Interviewer: The target is the SP15-like salivary protein from Phlebotomus: MNYFIAILISAVFLARSCQGDHPESKCIRKLKNKEPECIVHCKYNLYKFTDDRFNINDEHMRKLSDILIKYRAVDAGKKTQVDEHLRKCKDKVMKKSKIPDCDRIMSYYMCVIDHKLIDFDKYDKAMKAYDYSIYVSPI

The starting nanobody, numbered sequentially along the chain, is: QVQLVESGGGLVQPGRSLRLSCAASGYDLSRYAVAWYRQAPGKQRELVASITSSGNTYYADSVKGRFTISRDNGKNTVYLQMNSLKPEDTAVYYCNVVMTDYWGQGTQVTVSS

Predicted starting complex, target first:
């Protein structure tokens, strides 16, 4: 009993001393005065919608689709249509983008949000909610 | 302290042109992607056009060939040149620093005879 309570108290203290940023705050702080064109990729990478080499694989697209549904940016009954849209966007930007860079990921983002299935205001709210659910190192 | 101010909206006849401006204060736009959105009454906000810091552009299908987004970093301003305006272009137009909370207040564009 007392040992379990001591462990819980220690875990709370460790969590408080390891306070981190959310992905958006970290990405803006690190990049806005240096490489602000990379803020979208920085956030998407921390969300696991892309990787650090600017790839968009099936797991990345599934993650984005799942988050859009979880936070009600898209109705769950439209999952197949959203998945097809994400794949079309990935295919389009991978054909167009010769260099793996932050502009590739910006183009992907712009393609994703340019669809009648995705209400931008709902998308924005969903991404903010997801962002607040993630803690990352401030460094 | 960041402000984005849209201007250049108004009432125009179909087929005419308008040029919208998005000017920033307290924020250097030259390194950011900036987007124009629009929202008509009773409709969802939709992306119109965007421009990256390197000058790459994107246009929604509904405006391609008619609208041109550009930037003037010396004036810390992004423009939307809107040609061959249609009644369907009637909306409040907003500029936004992409994936941030920095939005302008909007400028009304009304296209009617």

Designer: All structures and effects on binding here are computational predictions, not measurements.

Interviewer: What happens with Y32E+N56D?

Designer: In CDR1, Tyr32 touches target Lys32 and Pro36, hydrogen-bonding to the lysine's backbone. In CDR2, Asn56 hydrogen-bonds to target Asp103. The candidate ranks about level with the start, which remains the running best. Glu32 keeps only Pro36 and Asp56 has no stable partner, so those hydrogen bonds seem dispensable.

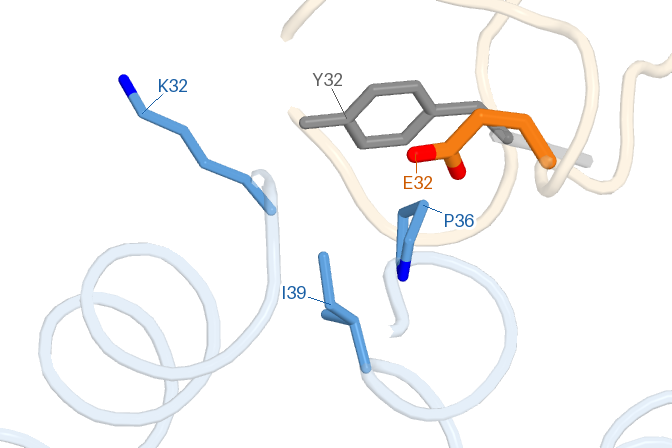
Y32E near target Lys32 and Pro36, with the old side chain gray, the new one orange and target residues blue. Dashes in these pictures mark polar contacts in a single prediction; the text goes by what most predictions agree on, which may be fewer bonds.

Interviewer: And R31D+S50D?

Designer: Arg31 in CDR1 meets target Pro36 and hydrogen-bonds to the backbones of Lys34 and Glu37; Ser50 in CDR2 rests against target Met110. The pair is predicted to diminish binding. No reliable placement emerges, though a charge beside nonpolar Met110 could be costly.

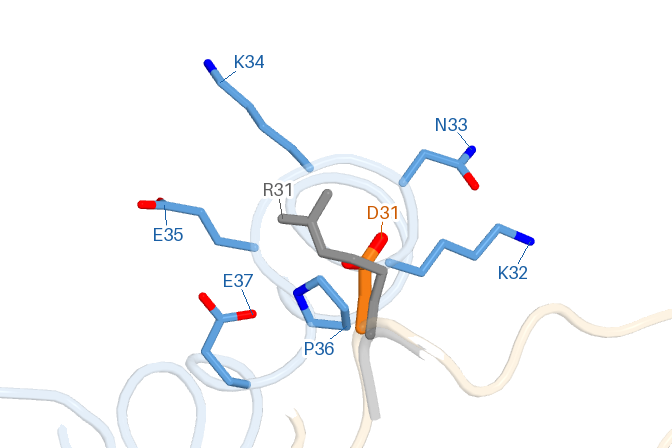
R31D, overlaid on the earlier pose, near target Lys34, Pro36 and Glu37.

Interviewer: What about T100Q, in CDR3?

Designer: Thr100 has no consistent target contact. Predicted binding is essentially unchanged. Gln100 only grazes target Ile28 and Ile39, probably too lightly to matter.

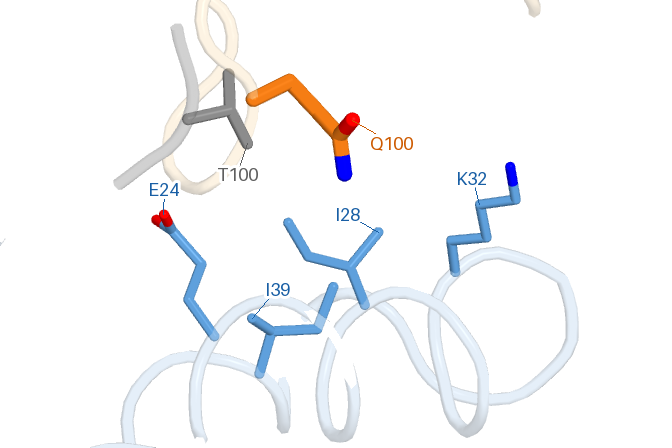
T100Q near target Ile28 and Ile39.

Interviewer: How does S54Y fare?

Designer: Ser54 in CDR2 hydrogen-bonds to target Asp103. This candidate also ranks about the same. Tyr54 instead touches and hydrogen-bonds to target Glu37, apparently an even trade of acidic partners.

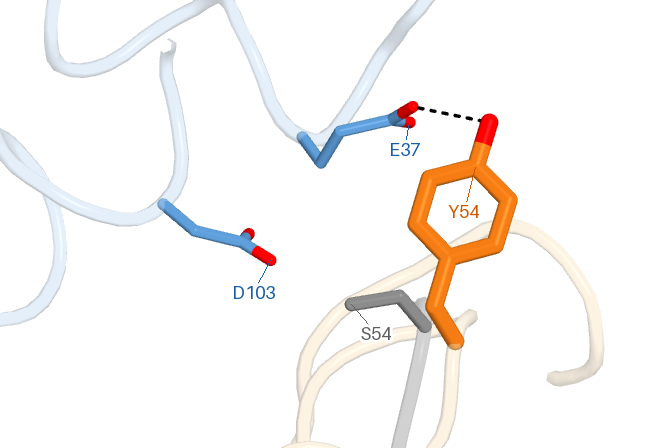
S54Y with target Glu37 and Asp103.

Interviewer: What does R31D+V98N+M99L do?

Designer: Besides changing Arg31, it alters CDR3, where Val98 touches target Met106, Tyr109 and Met110, and Met99 touches target Val40, Lys43, Tyr44 and Tyr109. It ranks lower, and its placement is uncertain. R31D now appears in two losing candidates, which is suspicious, but never alone.

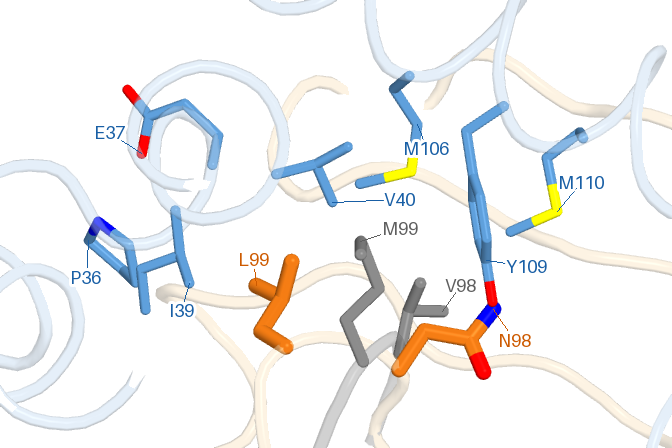
V98N and M99L, overlaid on the earlier pose, near target Val40, Met106, Tyr109 and Met110.

Interviewer: And Y32F+S50K+T52E?

Designer: Tyr32 contacts target Lys32 and Pro36, Ser50 contacts Met110, and Thr52 in CDR2 lies against target Asp103 and Met106. The candidate is predicted to bind worse, so the start still stands. The model cannot place it reliably. Plausibly, Glu52 repels Asp103 or Lys50 suits the methionine poorly.

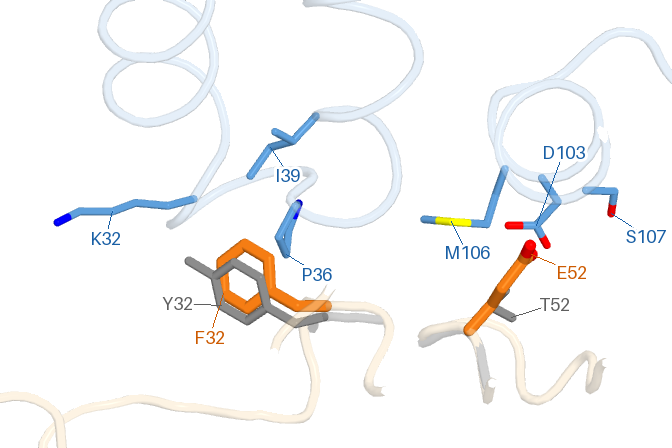
Y32F and T52E, overlaid on the earlier pose, near target Lys32, Pro36, Asp103 and Met106.

Interviewer: What about Y32T+N56D+Y102D?

Designer: Tyr32 and Asn56 carry the hydrogen bonds to target Lys32 and Asp103, while Tyr102 in CDR3 has no lasting contact. This ranks better and becomes the running best. Thr32 keeps Pro36, Asp56 brushes target Lys96 and Ser107, and Asp102 forms a salt bridge with target Lys32. Binder Tyr27 also settles against Lys32 and Pro36, and binder Gln44 hydrogen-bonds to target Asp119. The new charge pair may help, but its share is not isolated.

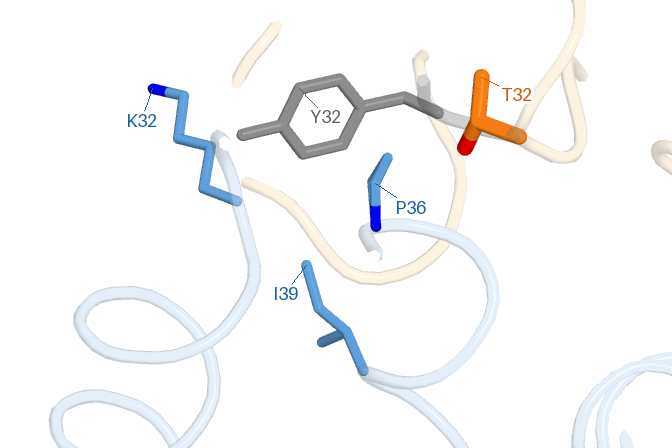
Y32T near target Lys32 and Pro36.

Interviewer: From there, what does S50G+V98N do?

Designer: Both Ser50 and Val98 touch target Met110, and Val98 also meets Met106 and Tyr109. The pair is predicted to boost binding greatly and is carried forward. Gly50 hardly reaches Met110, Asn98 keeps only Met106 and Tyr109, and binder Met99 leaves target Lys43 and Tyr44. Relieving crowding around Met110 may let the nanobody sit better. V98N also featured in an earlier losing candidate, so it is no guarantee.

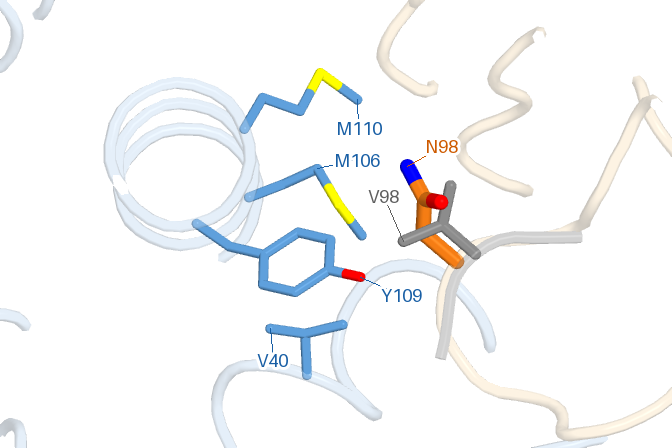
V98N near target Met106, Tyr109 and Met110.

Interviewer: How about T32M+A33Y+Y58I?

Designer: Thr32 touches target Pro36, and Ala33 in CDR1 touches Met106. Tyr58 in CDR2 covers target Met110, Cys111 and Asp114, hydrogen-bonding to the aspartate. The candidate ranks far worse. Met32 keeps Pro36, Tyr33 spreads across Met106, Tyr109 and Met110, and Ile58 meets Met110 and Ile113 without that hydrogen bond. Binder Leu47 loses Met110 too, suggesting a shifted fit.

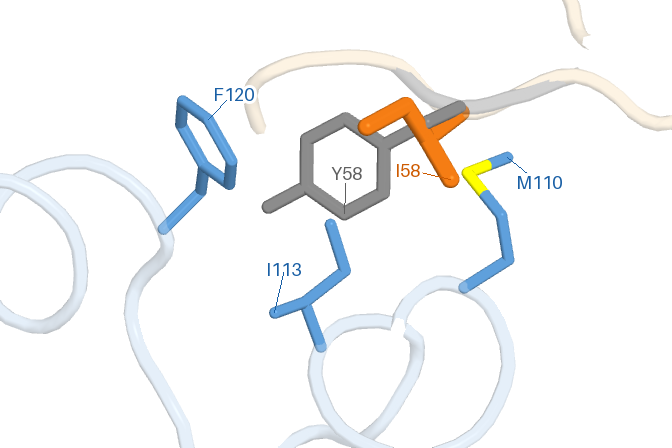
Y58I, with the old binder overlaid on the new pose, near target Met110, Ile113 and Phe120.

Interviewer: And A33M+Y58K+M99I?

Designer: Ala33 and Tyr58 start as just described, and Met99 now rests on target Ile39. This is predicted to bind much worse. Met33 reaches Met106, Tyr109 and Met110, while Ile99 only skims target Glu24. Lys58 loses Asp114 and approaches target Lys92 and Lys96. Repulsion or crowding could outweigh a new salt bridge from binder Asp56 to Lys96.

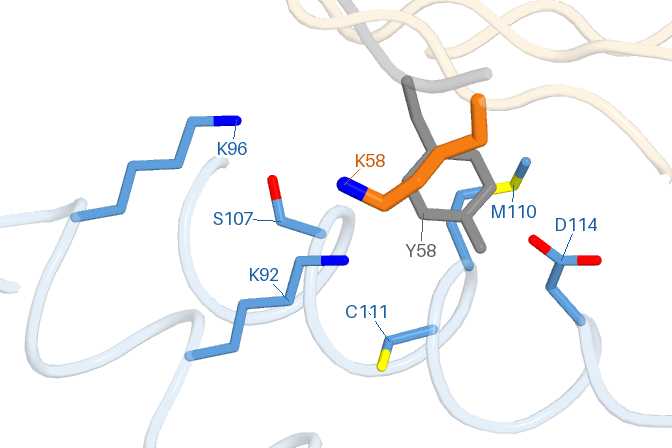
Y58K near target Lys92, Lys96, Met110 and Asp114.

Interviewer: What happens with T32Y+M99I+D101G?

Designer: Thr32 touches target Pro36 and Met99 touches Ile39. Binder Asp101 in CDR3 forms a salt bridge with target Lys128, though it lies near target Asp124. The candidate ranks far lower. Tyr32 and Ile99 keep the same partners, but Gly101 has none. The lost bridge or a floppier loop may be responsible, though the other replacements could contribute.

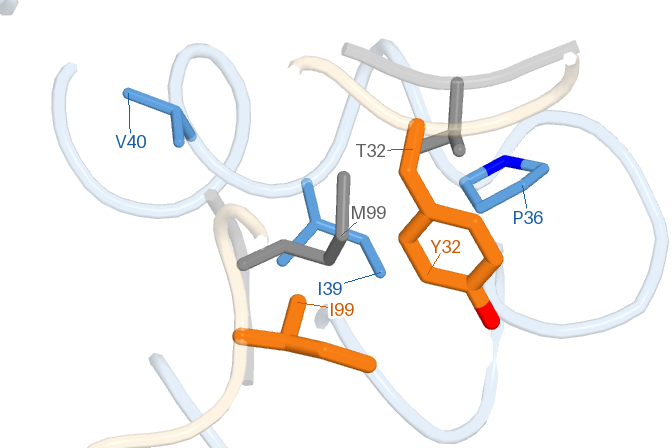
T32Y and M99I near target Pro36, Ile39 and Val40.

Interviewer: What about S54R?

Designer: Ser54 hydrogen-bonds to target Asp103 through both side chain and backbone. The replacement ranks higher and joins the running best. Arg54 keeps the backbone bond and forms salt bridges with target Asp101 and Asp103, while binder Ser53 gains a backbone hydrogen bond to Asp103. Since tyrosine made no difference earlier, positive charge probably matters more than size.

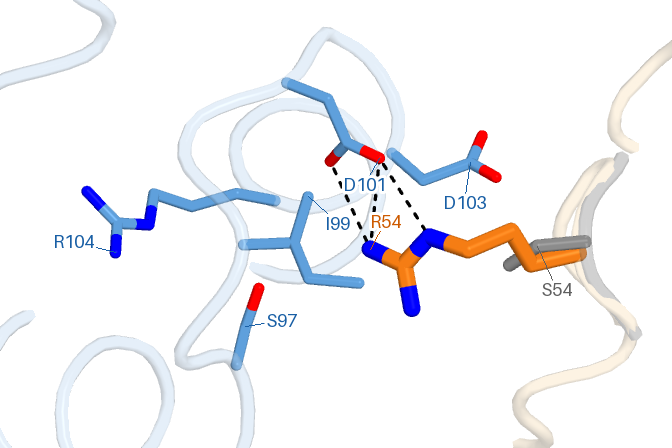
S54R with target Asp101 and Asp103.

Interviewer: And V34W+N98R+D101K?

Designer: Val34 in CDR1 has no regular target contact, Asn98 now lightly touches target Val40 and Met106, and binder Asp101 pairs with Lys128. Together they are predicted to diminish binding sharply. Trp34 grazes Met110, and Arg98 meets Met106 and hydrogen-bonds to Tyr109. Lys101 pairs with target Glu24 and Asp124 but faces Lys128's like charge. Framework Arg45 loses target Phe120 and Asp121, so the new bonds may come at the expense of the overall fit.

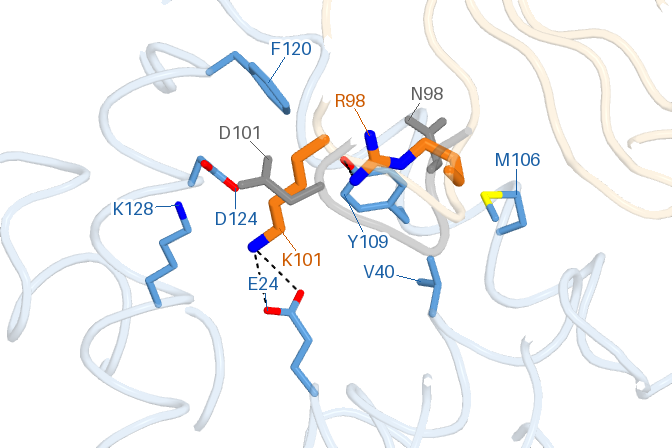
N98R and D101K near target Glu24, Met106, Tyr109, Asp124 and Lys128.

Interviewer: What does A33W do alone?

Designer: Ala33 touches only target Met106. The candidate ranks much worse. Trp33 extends over Met106, Tyr109 and Met110, while binder Thr52 loses Met106. Tyrosine and methionine reached the same residues in their losing candidates, so this position likely has little room, even for nonpolar bulk.

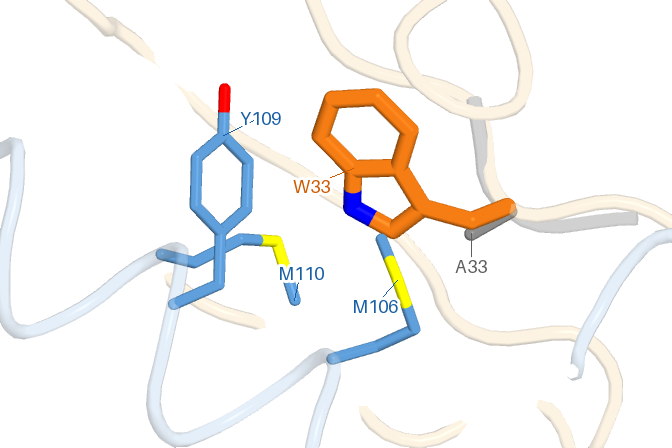
A33W against target Met106, Tyr109 and Met110.

Interviewer: And G50S+T100G?

Designer: Gly50 scarcely touches target Met110, and Thr100 brushes Ile28 and Ile39. This is predicted to bind far worse. Ser50 presses on Met110 again and Gly100 makes no stable contact. Binder Arg45 loses its bridge to Asp121, and Ser53 its bond to Asp103. That fits renewed crowding at position 50, although Gly100 could also loosen CDR3.

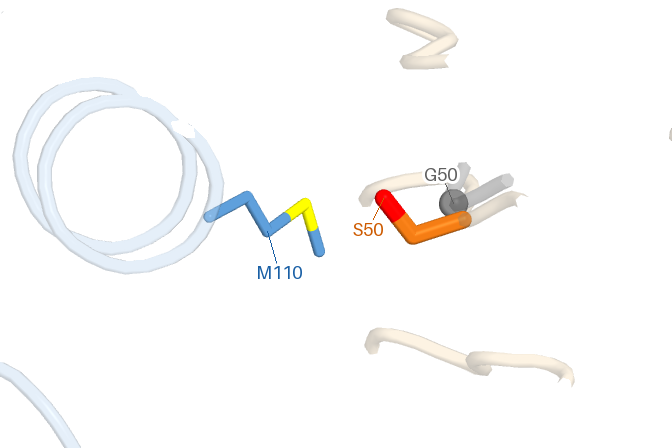
G50S beside target Met110.

Interviewer: Which design is best overall?

Designer: The one carrying Y32T+S50G+S54R+N56D+V98N+Y102D, which ranks far better than the start and has a confidently predicted interface: QVQLVESGGGLVQPGRSLRLSCAASGYDLSRTAVAWYRQAPGKQRELVAGITSRGDTYYADSVKGRFTISRDNGKNTVYLQMNSLKPEDTAVYYCNVNMTDDWGQGTQVTVSS

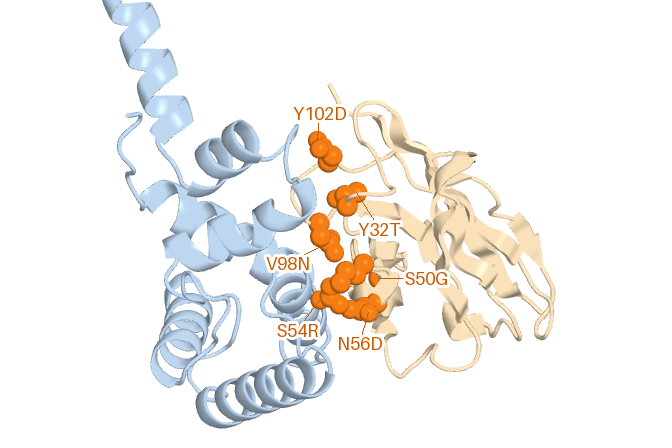
The final complex, with the target pale blue, the binder pale orange and side chains that differ from the start as orange spheres.

Interviewer: So what does this target want from a binder?

Designer: The predictions favor a close, uncrowded fit over the helix bearing target Met106, Tyr109 and Met110. That means small residues at binder positions 33 and 50, with the clearest evidence for Ala33; Gly50 and Asn98 arrived together. Framework Tyr37, Leu47 and Trp103 supply larger side chains that between them cover target Met110, Ile113 and Phe120, though none was varied.

Around that patch, the predictions favor matched polar partners: binder Arg54 for target Asp101 and Asp103, Tyr58 for Asp114, Arg45 for Asp121, and binder Asp101 for Lys128. Only Arg54's benefit is isolated. They disfavor bulk at position 33 and, less certainly, charge at 50 or replacing binder Tyr58 or Asp101. Added contacts offer little promise if they unsettle the rest of the interface.